Biochemist: The target is a heme-degrading domain-containing protein from Paenibacillus: MKDDQMLLDSLLQEEEDLQFSQFTHNTAVLIGMKIVEKALKDNSPMVISIQKNGQQLFYSKLDGATMDNDLWIKRKNKVVEHFNHSSYYMNVLFKTTQTTIESYFLDRKDFGVEPGAFPIIVKDVGIIGTITVSGVPGEGEDHKIITAVLKEMLQ

The starting nanobody is: QVQLQESGGGLVQAGGSLRLSCAASGRTKFIKAMGWFRQAPGTEREFVAAISRSSGSTYYADSVKGRFTISIDKAKNTVYLQMNSLKPEDTAVYYCAASHHDFYENLYVYWGQGTQVTVSS

A model of the two together, with the target as the first chain:
Amino acid sequence: MKDDQMLLDSLLQEEEDLQFSQFTHNTAVLIGMKIVEKALKDNSPMVISIQKNGQQLFYSKLDGATMDNDLWIKRKNKVVEHFNHSSYYMNVLFKTTQTTIESYFLDRKDFGVEPGAFPIIVKDVGIIGTITVSGVPGEGEDHKIITAVLKEMLQ
Amino acid sequence: QVQLQESGGGLVQAGGSLRLSCAASGRTKFIKAMGWFRQAPGTEREFVAAISRSSGSTYYADSVKGRFTISIDKAKNTVYLQMNSLKPEDTAVYYCAASHHDFYENLYVYWGQGTQVTVSS
Repeated sequence: MKDDQMLLDSLLQEEEDLQFSQFTHNTAVLIGMKIVEKALKDNSPMVISIQKNGQQLFYSKLDGATMDNDLWIKRKNKVVEHFNHSSYYMNVLFKTTQTTIESYFLDRKDFGVEPGAFPIIVKDVGIIGTITVSGVPGEGEDHKIITAVLKEMLQ
Repeated sequence: QVQLQESGGGLVQAGGSLRLSCAASGRTKFIKAMGWFRQAPGTEREFVAAISRSSGSTYYADSVKGRFTISIDKAKNTVYLQMNSLKPEDTAVYYCAASHHDFYENLYVYWGQGTQVTVSS
């Protein structure tokens, strides 16, 4: 309970800290390349998708990933688009409050409330897209590989 | 991370009034709403009232509309519940709660220890 409260706070702090002054198509490609590089270094399976304003700017699929990971990309994206927070934050929030996706009259096949989708946030504009990862082994690791790269680039 | 401390409970005769206070401390940066819930013995906890820290918008359960007023002092991070025209059925432990989100009765993450309100006939 207190550990979950601390995690919720830290996930919101990440969203505040990891914002861009601008975000171009090339920004997305650079982020995607860095995330792919980290996963290749670790021999990790992974699918990554970066979308801006409905346009897919980066998509890559490493060895070990399956078509189920592609489905998870879509399902995680819909969570960020709907709730305007990372899917990790929403996962912990729903667990902490015993909330389900169905209580929002949404279908689990379309909305996967699991870590690994992060909002692209531009200062004074808001959310313009998503960075989404599926298939990295370990709890929360789909999310952490994204935020590790964002911290390197923005901090 | 966030601590909520209630005060102001007690024993009051039916028709009387009480004012509950709840001070929030700690890392309140992401708190968008604060509110009150109550629980009588043998029942489920129920929503009473909430207020948005940013807009000041208020929301009330039907059972308390017109009798209870919620307000906030943003500088002190303190929310108040003015309870007027109290009835025996208002008897409960009252809990302060806080959320990172406005407009939802079910997304409260931080909870106080509760304060007893007893309304005698």

How does it sit?

Structural biologist: Mostly against helices. Numbering sequentially along each chain, CDR1 residues Arg27, Lys29 and Phe30 meet target Asp9, Leu12, Gln13 and Glu16. CDR3 reaches from target Gln5 and Leu8 across Tyr89 and Leu93 to Tyr104. Every structure and binding effect here is computed, not measured.

Biochemist: Binder Leu107 rests on target Leu93, Thr97 and Thr99. Binder Val109 contacts target Leu8 and Thr96, and its backbone hydrogen-bonds to Gln5. Do p.Leu107Trp and p.Val109Thr together weaken or strengthen the predicted grip?

Structural biologist: They weaken it greatly, leaving no reliable pose. Tryptophan may be too bulky or threonine too polar, but this mutant cannot separate them.

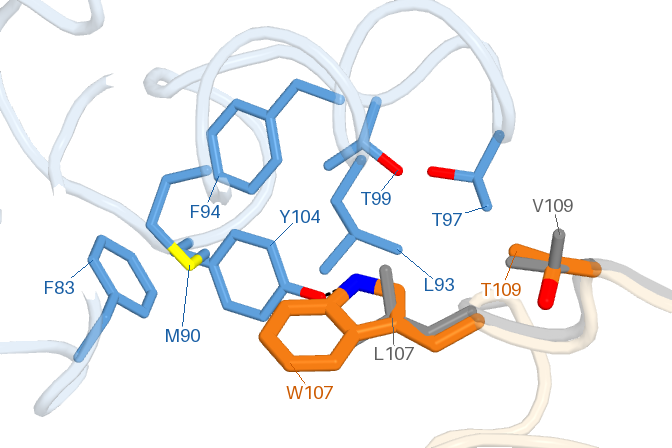
Edits p.Leu107Trp and p.Val109Thr near target Leu93, Thr97 and Thr99, with old side chains gray, new ones orange and target residues blue. Dashes in these pictures mark polar contacts in a single prediction; some don't hold up in repeat predictions, and the text doesn't count them.

Biochemist: Binder Phe30 lies against target Asp9, Leu12 and Gln13, while binder Asn106 grazes Thr97, Thr99, Ser103 and Tyr104. Are p.Phe30Val and p.Asn106Leu a gain, loss or wash?

Structural biologist: A large predicted loss, with no trustworthy placement. Valine may cover too little of the helix, though the leucine could also be responsible.

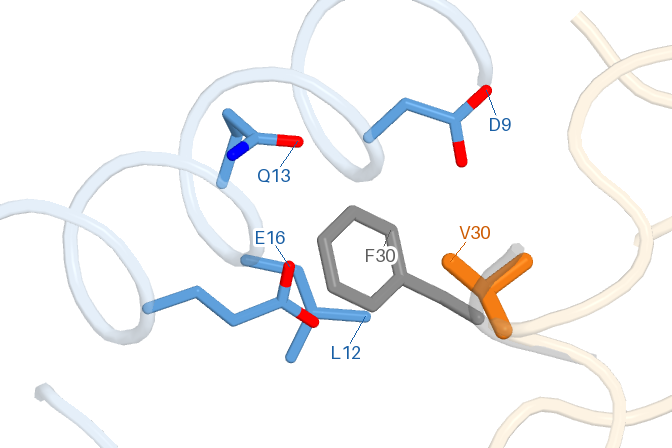
Edit p.Phe30Val beside target Asp9, Leu12, Gln13 and Glu16.

Biochemist: Binder Tyr108 only brushes target Thr97. Following p.Tyr108Phe, how does binding compare with the incumbent, our best design so far?

Structural biologist: It is predicted to be far worse, and the docking becomes uncertain. Only a hydroxyl is removed, and the contacts don't explain the result.

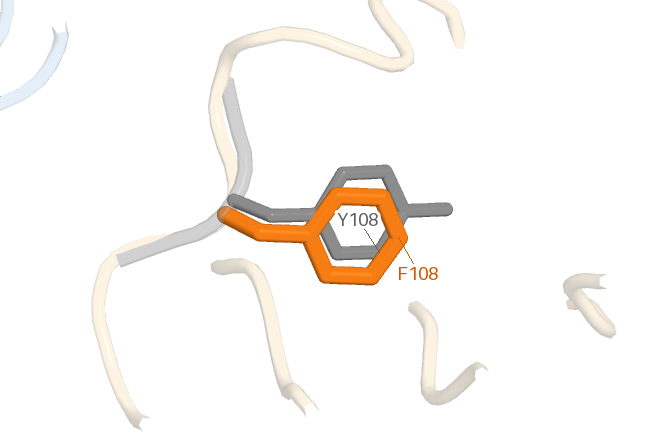
Edit p.Tyr108Phe, with no target residue close enough to draw.

Biochemist: Binder Tyr104 packs against the target's own Tyr104. Would p.Tyr104Arg, together with p.Phe30Tyr at the Leu12 patch, improve our hit?

Structural biologist: No, it is a major predicted setback, without a convincing pose. Both edits make an aromatic contact more polar, and either might matter.

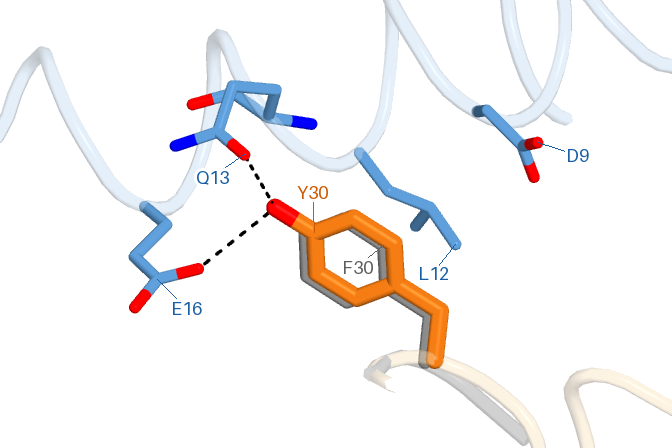
Edit p.Phe30Tyr near target Asp9, Leu12, Gln13 and Glu16.

Biochemist: Consider p.Phe30Tyr alone, changing the ring that covers target Asp9, Leu12 and Gln13. Does it raise, lower or preserve binding?

Structural biologist: It lowers predicted binding sharply, again with no settled pose. So this edit suffices without the arginine. Perhaps the added hydroxyl is costly to accommodate there.

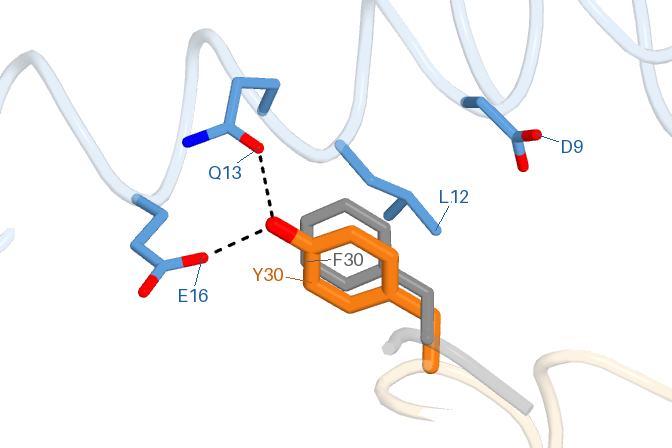
Edit p.Phe30Tyr against target Asp9, Leu12, Gln13 and Glu16.

Biochemist: Ser55 in CDR2 has no persistent target contact, and binder Tyr104 leans on target Tyr104. What do p.Ser55Asp and p.Tyr104Ser do to the grip?

Structural biologist: They strengthen it in the prediction, and this mutant becomes the incumbent. Asp55 makes no lasting contact either, and Ser104 only skims the target tyrosine. The contacts offer no explanation, and neither edit can claim the credit.

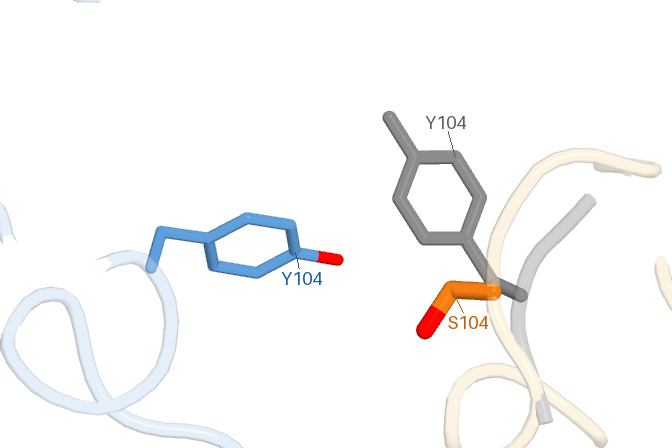
Edit p.Tyr104Ser beside target Tyr104.

Biochemist: Binder Val109 sits against target Leu8 and Thr96, with its backbone bonded to Gln5. Quick check on p.Val109Tyr: gain, loss or wash?

Structural biologist: A heavy predicted loss, with no dependable pose. The space between those helices is probably too tight for an aromatic ring.

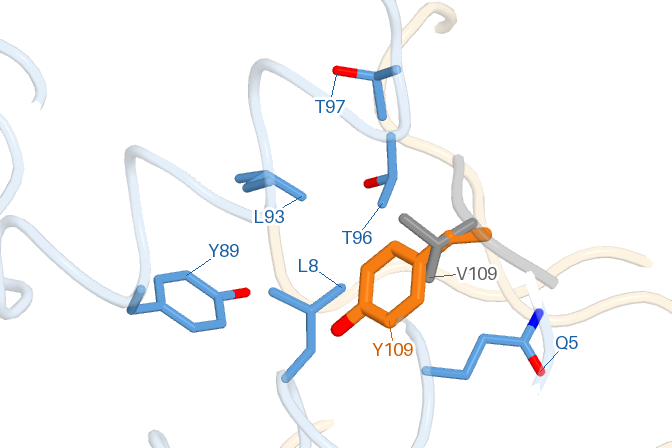
Edit p.Val109Tyr among target Gln5, Leu8, Leu93 and Thr96.

Biochemist: In the incumbent, binder Phe103 packs against target Tyr104, which Ser104 grazes, and binder Leu107 covers target Leu93 and Thr99. How does a mutant with p.Phe103Leu, p.Ser104Val and p.Leu107Ser compare?

Structural biologist: It is predicted to bind worse. Leu103 holds no stable contact, Val104 only brushes target Tyr104, and Ser107 scarcely reaches Leu93 and Thr97. Binder Asn106 gains a backbone hydrogen bond to target Thr97, but the lost hydrophobic packing probably outweighs it.

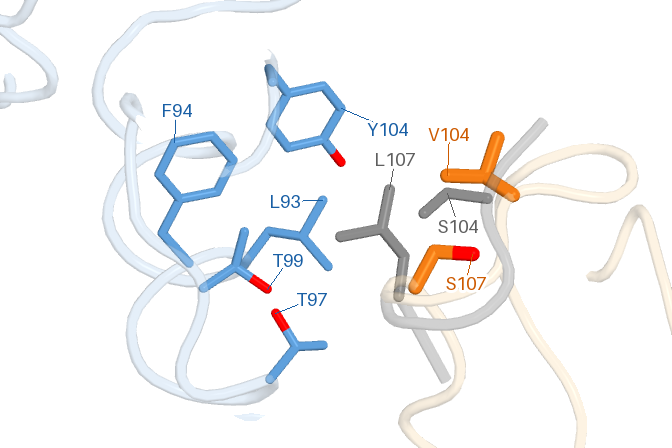
Edits p.Leu107Ser and p.Ser104Val near target Leu93, Thr97, Thr99 and Tyr104.

Biochemist: Back to binder Val109, against target Leu8 and Thr96. Would swapping the incumbent for p.Val109Ile improve our hit?

Structural biologist: Yes, it is a predicted improvement, and it carries forward. Isoleucine keeps the same partners and the backbone bond to target Gln5. One extra carbon plausibly fills the space more snugly, without tyrosine's bulk.

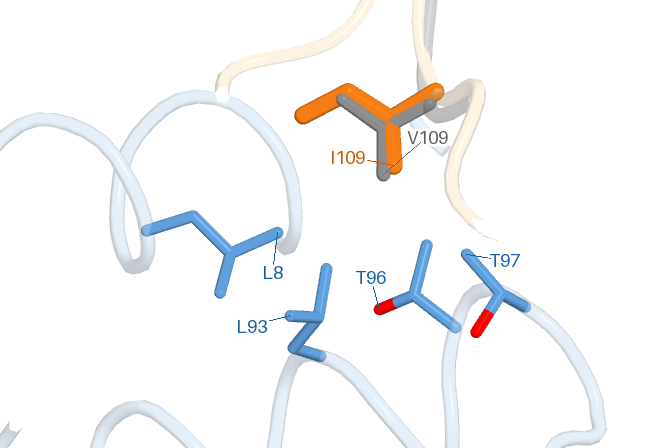
Edit p.Val109Ile among target Leu8, Leu93, Thr96 and Thr97.

Biochemist: Consider p.Phe30Arg, p.Asn106Asp and p.Ile109Val. The old residues respectively cover the target's Leu12 patch, skim Thr97 and Thr99, and contact Leu8 and Thr96. Is binding raised, lowered or preserved?

Structural biologist: Greatly lowered, by prediction. Arg30 forms salt bridges with target Asp9 and Glu16, hydrogen-bonds to Gln13 and still touches Leu12. Asp106 makes a backbone bond to target Thr99, Val109 keeps its partners, and Leu107 gains Phe94. However, binder His100 loses its Leu8 packing and Tyr89 hydrogen bond, and Phe103 leaves target Tyr104. The new polar contacts may come at the expense of CDR3's seating, and the favorable isoleucine is gone too.

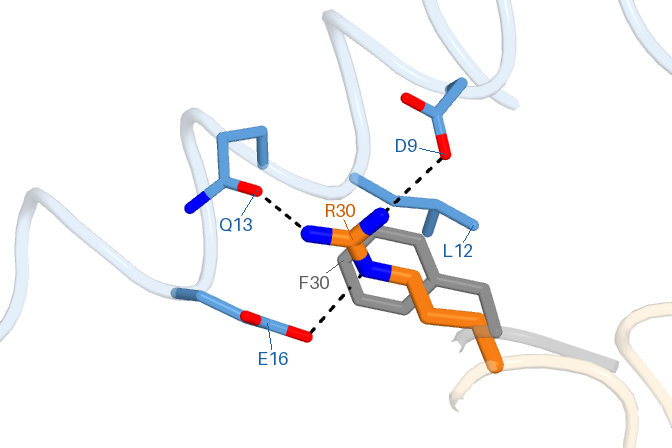
Edit p.Phe30Arg beside target Asp9, Leu12, Gln13 and Glu16.

Biochemist: Binder Phe103 rests on target Tyr104, Ser104 brushes it, and Glu105 has no regular partner. Do p.Phe103Trp, p.Ser104Tyr and p.Glu105Gly weaken or strengthen the grip?

Structural biologist: They are predicted to strengthen it, giving a new incumbent. Trp103 packs against target Phe83, His85 and Met90. The restored binder Tyr104 packs on target Tyr104 and makes a backbone hydrogen bond with it, while Gly105 grazes it. Binder His101 loses target Leu93. The larger indole may reach a mostly hydrophobic patch, and glycine may help the loop bend, but no edit is isolated.

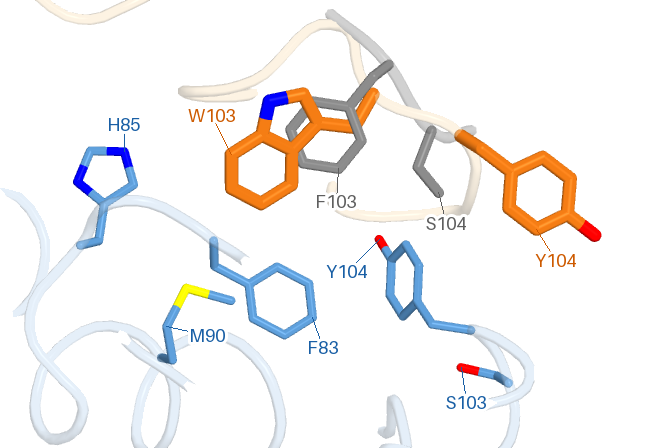
Edits p.Phe103Trp and p.Ser104Tyr near target Phe83, His85, Met90 and Tyr104.

Biochemist: Binder His101 now touches target His85 and Tyr89, hydrogen-bonding to the latter. Is p.His101Leu a gain, loss or wash?

Structural biologist: A large predicted loss, with no credible pose. Leucine has neither the flat ring nor the hydrogen-bonding nitrogens, and this site probably needs one or both.

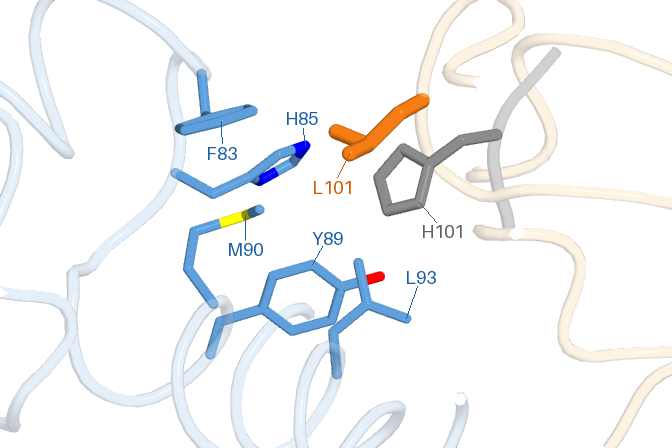
Edit p.His101Leu near target His85, Tyr89 and Leu93.

Biochemist: Binder Lys29 hydrogen-bonds to target Gln13 and pairs with Glu16, while Phe30 covers Asp9, Leu12 and Gln13. After p.Lys29Ser and p.Phe30Leu, how does binding compare?

Structural biologist: It is predicted to be worse than the incumbent's. Ser29 has no steady partner, Leu30 retains only target Asp9, and binder Arg27 loses its packing and salt bridge there. Binder His100 and Tyr110 gain hydrogen bonds to Asp9, and His100 packs on Tyr89, but that apparently doesn't compensate for CDR1's looser hold.

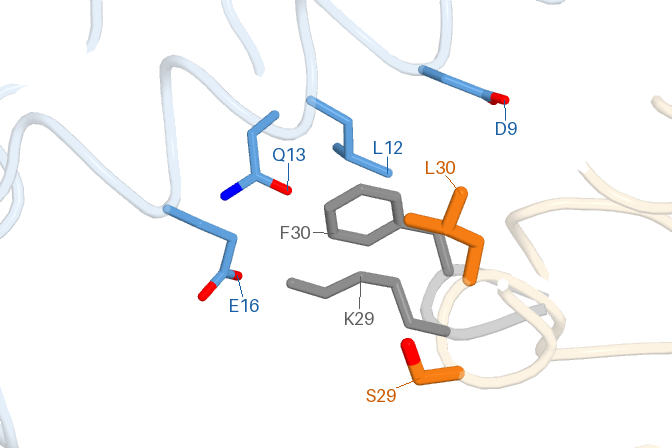
Edits p.Lys29Ser and p.Phe30Leu beside target Asp9, Leu12, Gln13 and Glu16.

Biochemist: Would p.Phe30Trp, enlarging the ring over target Asp9, Leu12 and Gln13, improve our hit?

Structural biologist: No, it is a predicted setback. Trp30 hydrogen-bonds to target Asp9 and spreads across Leu12, Gln13 and Glu16, but binder Lys29 loses its bond to Gln13. The larger ring may disturb its neighbor.

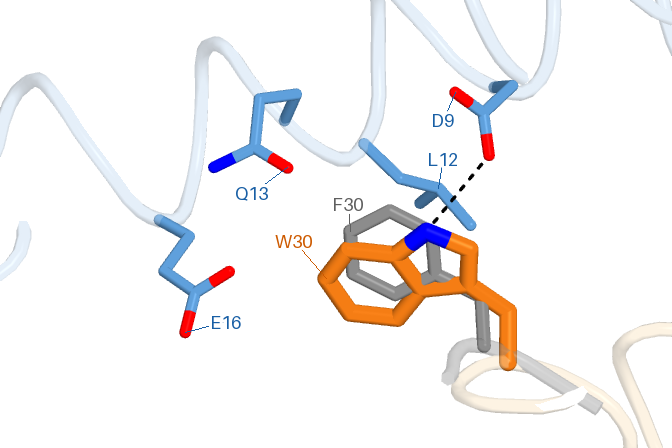
Edit p.Phe30Trp against target Asp9, Leu12, Gln13 and Glu16.

Biochemist: Consider p.Phe30Tyr, p.Asn106Asp and p.Tyr108Phe. Phe30 covers that same target patch, Asn106 skims Thr97 and Thr99, and Tyr108 brushes Thr97. Is binding raised, lowered or preserved?

Structural biologist: Predicted binding falls steeply. Tyr30 packs on target Asp9 and Leu12 and hydrogen-bonds to Gln13 and Glu16, while binder Lys29 loses Gln13. Asp106 and Phe108 remain marginal contacts. Tyrosine can evidently fit but may compete with the lysine. Blame is uncertain, since the edits at 30 and 108 each hurt alone earlier.

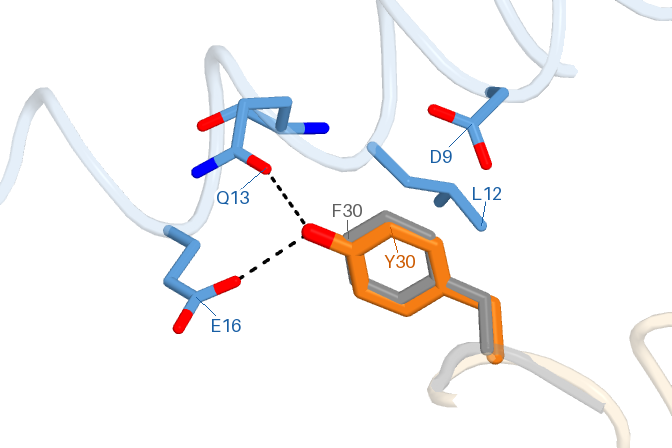
Edit p.Phe30Tyr among target Asp9, Leu12, Gln13 and Glu16.

Biochemist: Which design is best overall?

Structural biologist: The one carrying p.Ser55Asp, p.Phe103Trp, p.Glu105Gly and p.Val109Ile, with binder Tyr104 restored. It is predicted to bind far better than the start, through a confidently modelled interface: QVQLQESGGGLVQAGGSLRLSCAASGRTKFIKAMGWFRQAPGTEREFVAAISRSDGSTYYADSVKGRFTISIDKAKNTVYLQMNSLKPEDTAVYYCAASHHDWYGNLYIYWGQGTQVTVSS

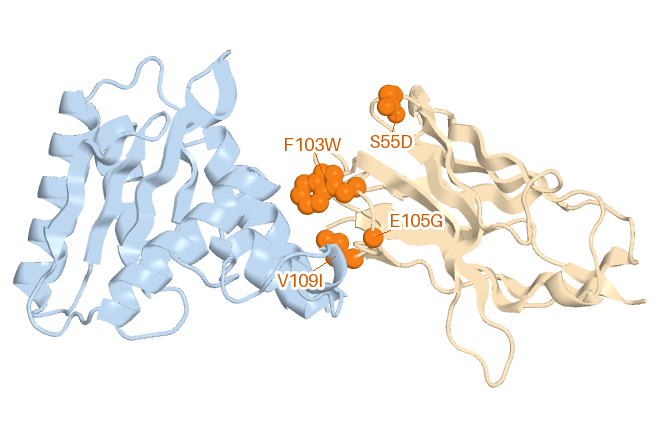
The final complex, with the target pale blue, the binder pale orange and side chains that differ from the start as orange spheres.

Biochemist: So what does this target want from a binder?

Structural biologist: In CDR1, the predictions favor Phe30 over target Leu12, flanked by positively charged Arg27 and Lys29 facing Asp9 and Glu16. In CDR3, they favor hydrogen-bonding histidines at 100 and 101 against target Tyr89, hydrophobic Leu107 on Leu93, and a branched aliphatic residue at 109, preferably isoleucine, against Leu8 and Thr96. Trp103, Tyr104 and Gly105 are favored as a set, with the indole on target Phe83, His85 and Met90.

They argue against replacing Phe30, even for extra salt bridges or hydrogen bonds, and against leucine at 101, tyrosine at 109 or removing Tyr108's hydroxyl.